Q: The binder covers a patch of strands and adjoining loops on a winged helix-turn-helix domain-containing protein from Hyphomicrobiales.

The target sequence is: MVVANGKFAVLTGSEALLVQRLAEVFPRVLTKEAALDWLYQFAAEGEEPEIKIIDVFICKARKKLDPIGVRIDTLWGKGYALAVDQKPVIIREAA

The starting minibinder, of 92 residues, is: SSDQERRILSAMRDFLEAFRRLAEGEGSIEEASAAFSELASLIAGASDSTVLSVVRSFIAEAKRRGEPPALIALVVKMTLAVLEEKRQRRAQ

How do they meet?

A: Binder helices 1, 2 and 4 cover a largely hydrophobic surface. The binder's Phe15, Phe19, Ile29, Ala32, Phe36 and Met78 gather around target Phe8, while helix 4 also lies against target Val3, Val89 and Ile91 and hydrogen-bonds to the loop at target Asn5 and Gly6. All structures here are modelled, and every effect on binding comes from a computed score rather than an experiment.

Q: Call the best design so far the reference. How does A81W/Q88N compare with it?

A: This variant is far inferior by the score. On binder helix 4, Ala81 sits against target Val3 and Val89, while Gln88 only grazes target Gln86 and Lys87. Tryptophan may be too bulky for the alanine's space, but no reliable complex is predicted to show that.

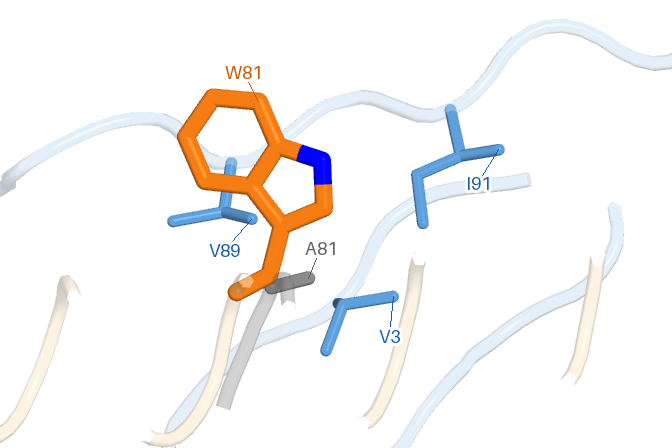
A81W, with the old side chain gray, the new one orange, and target Val3, Val89 and Ile91 blue. These views use one predicted model apiece and draw its polar contacts as dashes; a bond that most other predictions lack is treated as absent in the text.

Q: What about I29L/A81M?

A: Predicted binding is reduced. Leucine at position 29, on binder helix 2, still meets target Phe8. Binder Met81 keeps target Val3 but trades Val89 for Ile91. Meanwhile, binder Met78 loses target Ile91, and binder Glu85 loses its hydrogen bond to target Gly6, suggesting that the longer side chain displaces its neighbours.

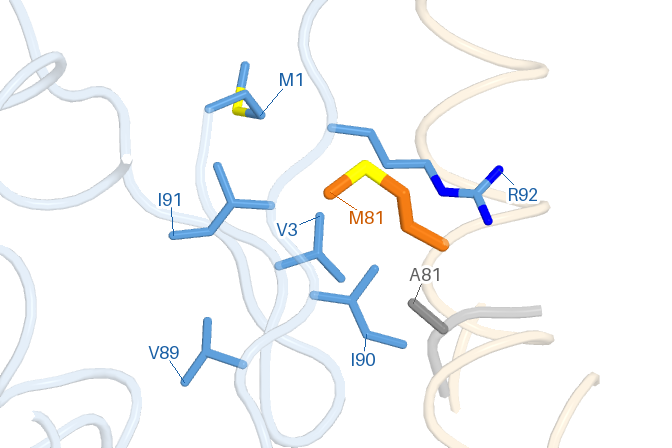
A81M beside target Val3, Val89 and Ile91.

Q: And A40L/E85R?

A: It underperforms badly in silico, with no dependable binding arrangement. In the reference, binder Ala40 on helix 2 rests on target Gly6, and binder Glu85 hydrogen-bonds to the backbone of target Asn5 and Gly6. Leucine could crowd that loop, and arginine cannot accept hydrogen bonds as glutamate does.

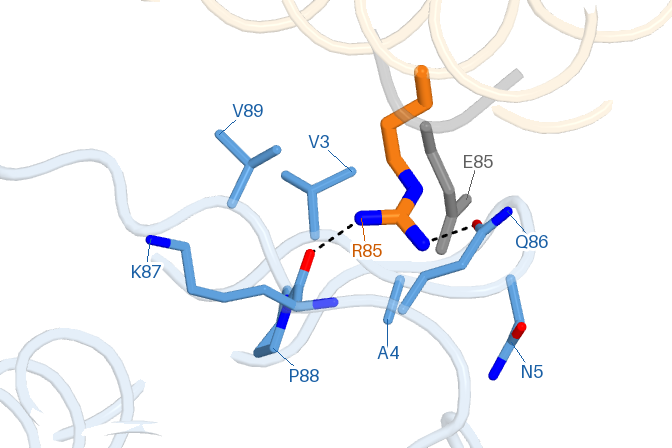
E85R near target Ala4, Asn5 and Lys87.

Q: What does K77W/Q88E do?

A: It is predicted to be damaging. Lys77 on binder helix 4 lies against target Ile91, which tryptophan hardly reaches, and binder Glu88 loses glutamine's faint contact with target Gln86 and Lys87. A flexible lysine may fit this edge better than a rigid ring.

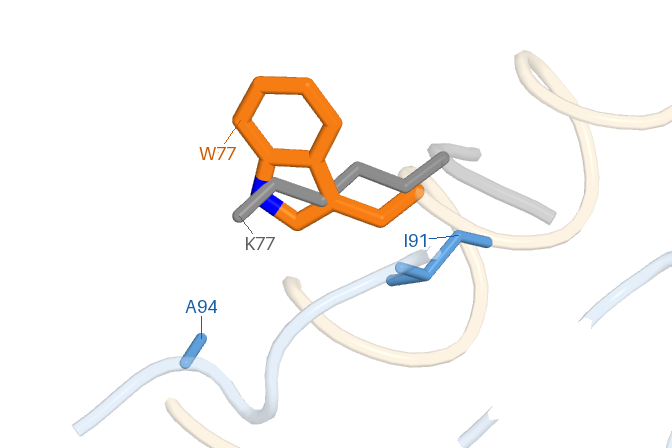
K77W with target Ile91 and Ala94.

Q: How does M78F/A81S fare?

A: Predicted binding is greatly reduced, and the binder cannot be placed with confidence. Binder Met78 normally spans target Met1, Phe8 and Ile91. Phenylalanine may fit that space poorly, or serine's hydroxyl may be unwelcome where alanine met target Val3 and Val89.

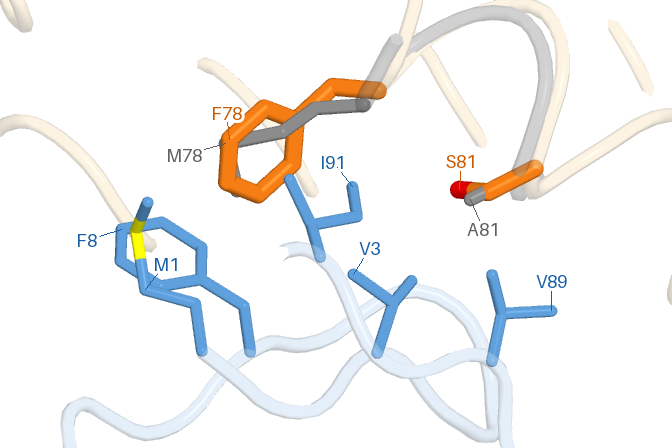
M78F/A81S among target Met1, Val3, Phe8, Val89 and Ile91.

Q: What happens with A81L/E85D?

A: The variant is far inferior by the score and yields no trustworthy complex. Leucine plausibly crowds target Val3 and Val89, while aspartate, one carbon shorter than glutamate, may not reach the backbone of target Asn5 and Gly6.

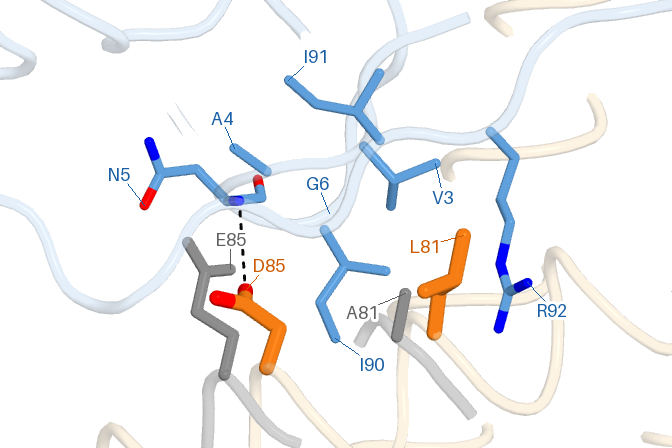
A81L/E85D near target Val3, Asn5, Gly6 and Ile91.

Q: And I29L/D48E?

A: The pair is predicted to be tolerated, with no clear gain, so the starting design remains the reference. Binder Leu29 preserves the hydrophobic contact with target Phe8, and position 48 on helix 3 has no lasting target contact either way. This points to A81M as the likelier problem in I29L/A81M.

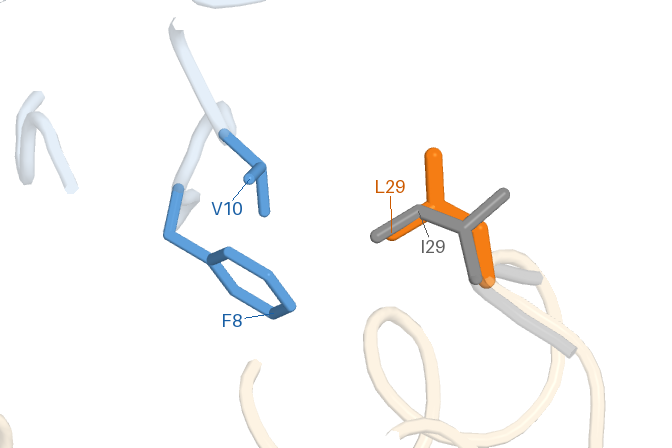
I29L beside target Phe8 and Val10.

Q: What comes of A44E/E85Q?

A: Predicted binding is improved, and both edits enter the reference. Binder Gln85 still touches target Ala4, adds Val89, and hydrogen-bonds to the backbone of target Asn5 and Lys87 instead of Asn5 and Gly6. An amide both donates and accepts hydrogen bonds, which may help it bridge the two loops, although binder Arg89 loses its bond to target Asn5. Position 44 on binder helix 2 stays off the interface, but a contribution cannot be excluded.

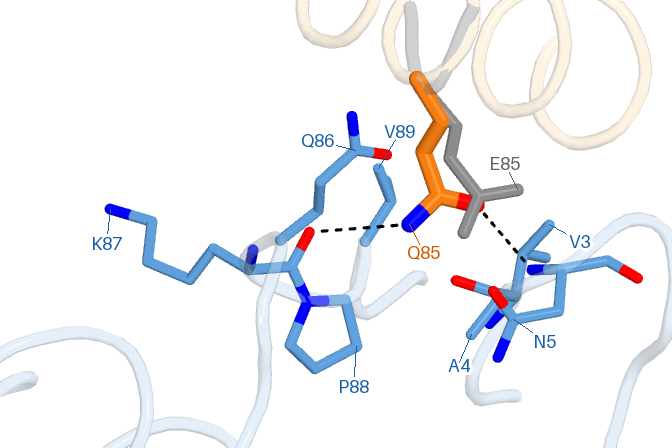
E85Q with target Ala4, Asn5, Lys87 and Val89.

Q: How about A23K/I43V?

A: It outperforms the reference in silico and replaces it. On binder helix 1, Ala23 had no stable contact, whereas lysine just brushes the oppositely charged target Glu93. Position 43 on helix 2 engages the target in neither form. Elsewhere, binder Glu84 gains target Val89, binder Gln88 gains target Gln86 and a hydrogen bond to the Lys87 backbone, and binder Leu74 loses target Met1. The benefit may therefore be partly indirect.

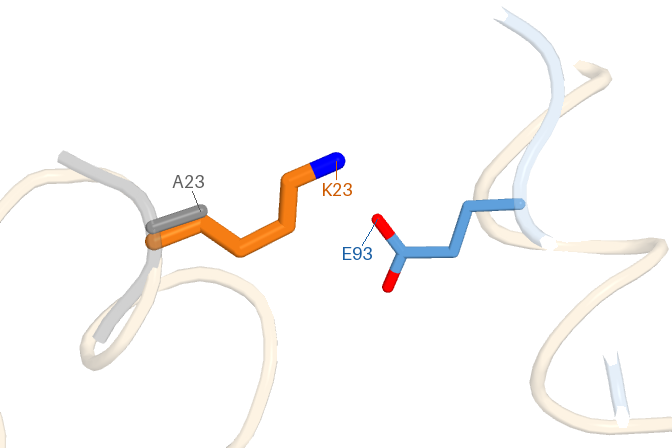
A23K and target Glu93.

Q: What does A40D/Q85M give?

A: It is inferior by the score. Binder Met85 touches more of the target, including Val3 and Gln86, but loses glutamine's hydrogen bonds to the backbone of target Asn5 and Lys87. Binder Gln88 also lets go of target Lys87, and new bonds to target Gln86 apparently do not compensate. Binder Asp40 still rests on target Gly6, where its charge may carry a cost.

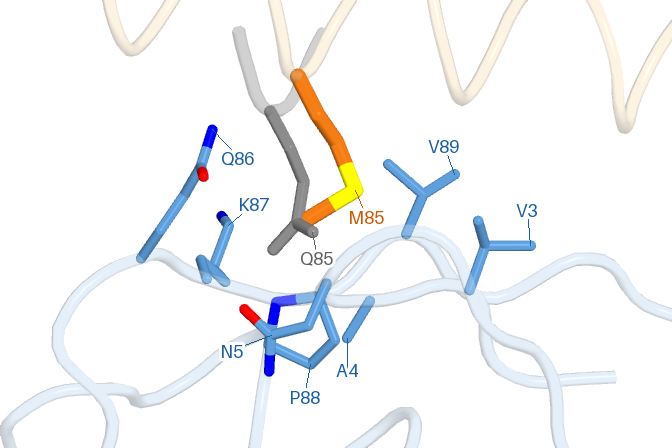
Q85M among target Val3, Ala4, Gln86 and Val89.

Q: And F36Y/E84D?

A: This variant underperforms in silico. Tyr36 on binder helix 2 covers target Val3, Gly6, Lys7 and Phe8 just as phenylalanine does, and Asp84 on helix 4 retains target Val89. The contacts leave the result unexplained, though burying a hydroxyl could be costly.

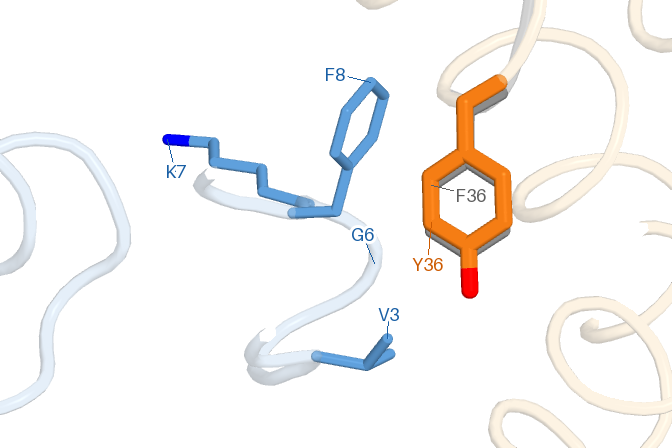
F36Y against target Val3, Gly6, Lys7 and Phe8.

Q: What is predicted for I29V/F36L?

A: It is predicted to be severely damaging. Both smaller side chains still reach target Phe8, but binder Leu36 loses target Val3. Binder Ala40 and Gln88 also lose packing, despite new contacts elsewhere with target Phe8 and Gly6. Removing hydrophobic bulk may make the binder settle differently.

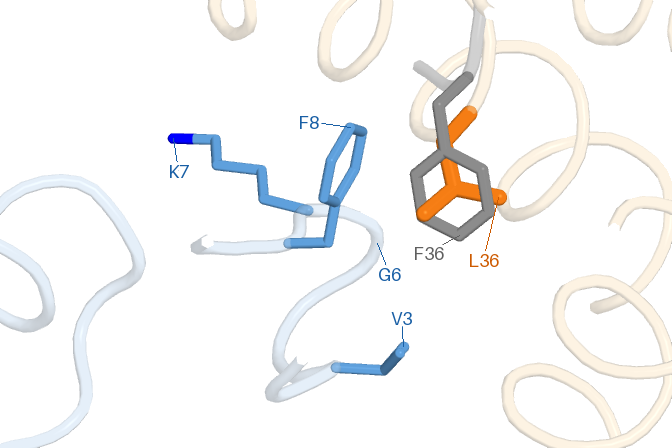
F36L with target Val3, Gly6, Lys7 and Phe8.

Q: How does I29L/I59R compare?

A: Predicted binding is essentially unchanged, and the reference stays. Leucine again stands in for isoleucine against target Phe8, while position 59 on binder helix 3 has no persistent target contact before or after. Binder Leu74 regains target Met1 without evident benefit.

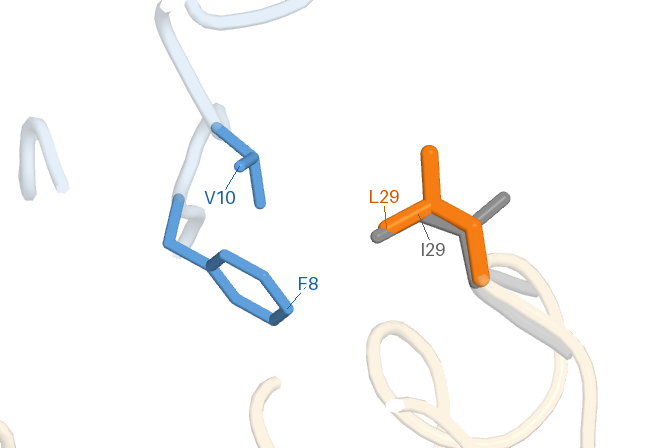
I29L near target Phe8 and Val10.

Q: What about F19L/L22W?

A: It is superior by the score and becomes the reference. On binder helix 1, Leu22 had no regular target partner, but tryptophan reaches target Met1 and Val10. Binder Leu19 only skims target Met1, where phenylalanine packed, and binder Leu74 gains target Met1 and Glu93. The large ring probably extends the hydrophobic interface, perhaps using room freed at position 19, though neither edit is seen alone.

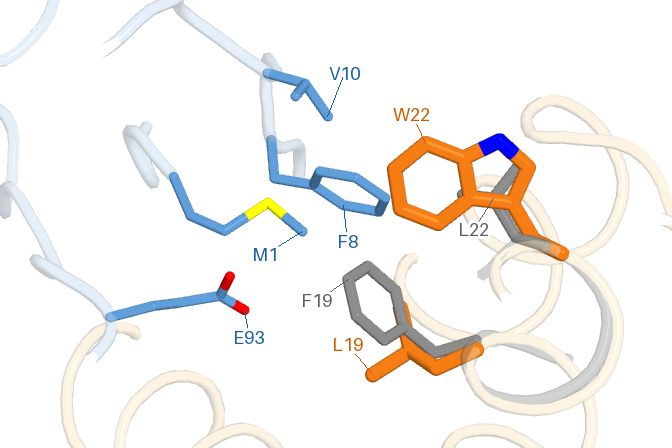
F19L/L22W beside target Met1, Phe8, Val10 and Glu93.

Q: And K23Q/A81G?

A: These edits are predicted to be tolerated, but are not carried forward. In the current reference, binder Lys23 forms a salt bridge with target Glu93, which glutamine gives up. Binder Gly81 keeps only a trace of alanine's contact with target Val3 and Val89. Neither the salt bridge nor the methyl group appears essential.

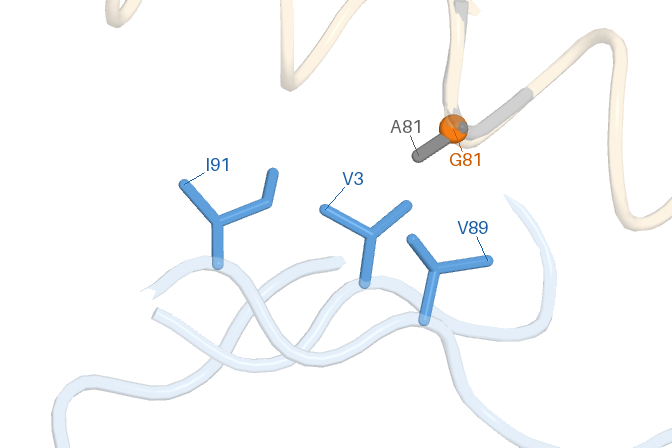
A81G with target Val3, Val89 and Ile91.

Q: What follows from A32L/Q85E?

A: Predicted binding is reduced. Leu32 on binder helix 2 meets target Phe8 more fully than alanine does, but binder Phe15 loses that ring. Binder Glu85 keeps the hydrogen bond to target Asn5 and loses the one to the Lys87 backbone, plausibly because a carboxylate lacks glutamine's donor.

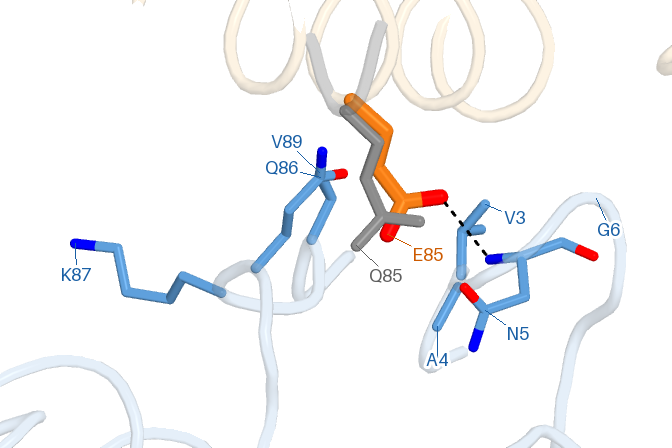
Q85E near target Ala4, Asn5 and Lys87.

Q: And L74F/Q85E?

A: It underperforms by a wide margin in silico. On binder helix 4, Phe74 keeps target Met1 but exchanges Glu93 for Ile91. Binder Glu85 again lacks the bond to target Lys87, and binder Gln92 loses its bond to target Gln86. The shared loss casts suspicion on Q85E, while the larger drop may reflect the ring at position 74.

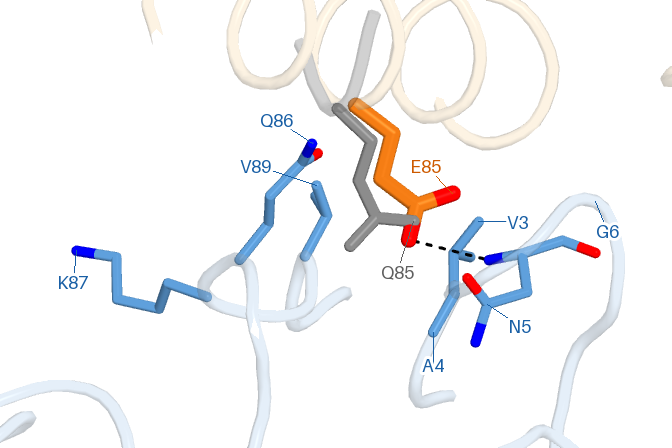
Q85E with target Asn5, Gln86 and Lys87.

Q: Which design is best overall?

A: The one combining A44E/E85Q, A23K/I43V and F19L/L22W, which is far superior to the start by the score and has a confidently predicted interface.

Its sequence is: SSDQERRILSAMRDFLEALRRWKEGEGSIEEASAAFSELASLVEGASDSTVLSVVRSFIAEAKRRGEPPALIALVVKMTLAVLEQKRQRRAQ

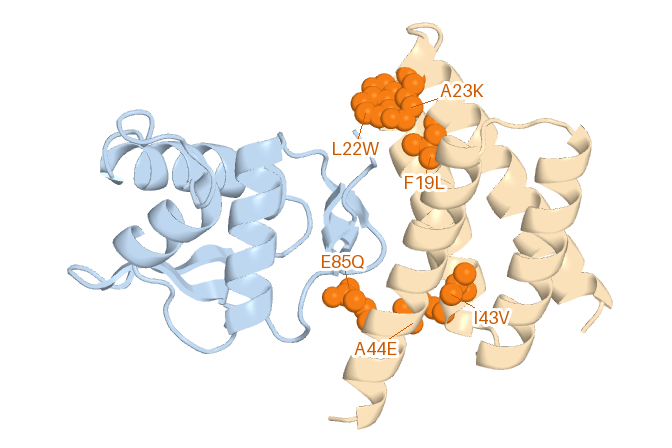
The final complex, with the target pale blue, the binder pale orange, and side chains that differ from the start as orange spheres.

Q: What does this target want from a binder?

A: The predictions favor hydrophobic cover for target Met1, Val3, Phe8, Val10 and Ile91. On the binder, that means phenylalanine at 15 and 36, tryptophan at 22 alongside leucine at 19, isoleucine or leucine at 29, and the nonaromatic Leu74, Lys77 and Met78. Position 81 suits alanine or glycine. For the target's loops, they favor glutamine at binder position 85, bonding to the backbone of target Asn5 and Lys87, supported by binder Gln88.

Because the edits come in pairs, individual preferences are inferences. With that caution, the predictions argue against bulk at binder position 81, aromatic rings at 74, 77 or 78, tyrosine or leucine at 36, leucine or aspartate at 40, and side chains at 85 that cannot hydrogen-bond to both loops.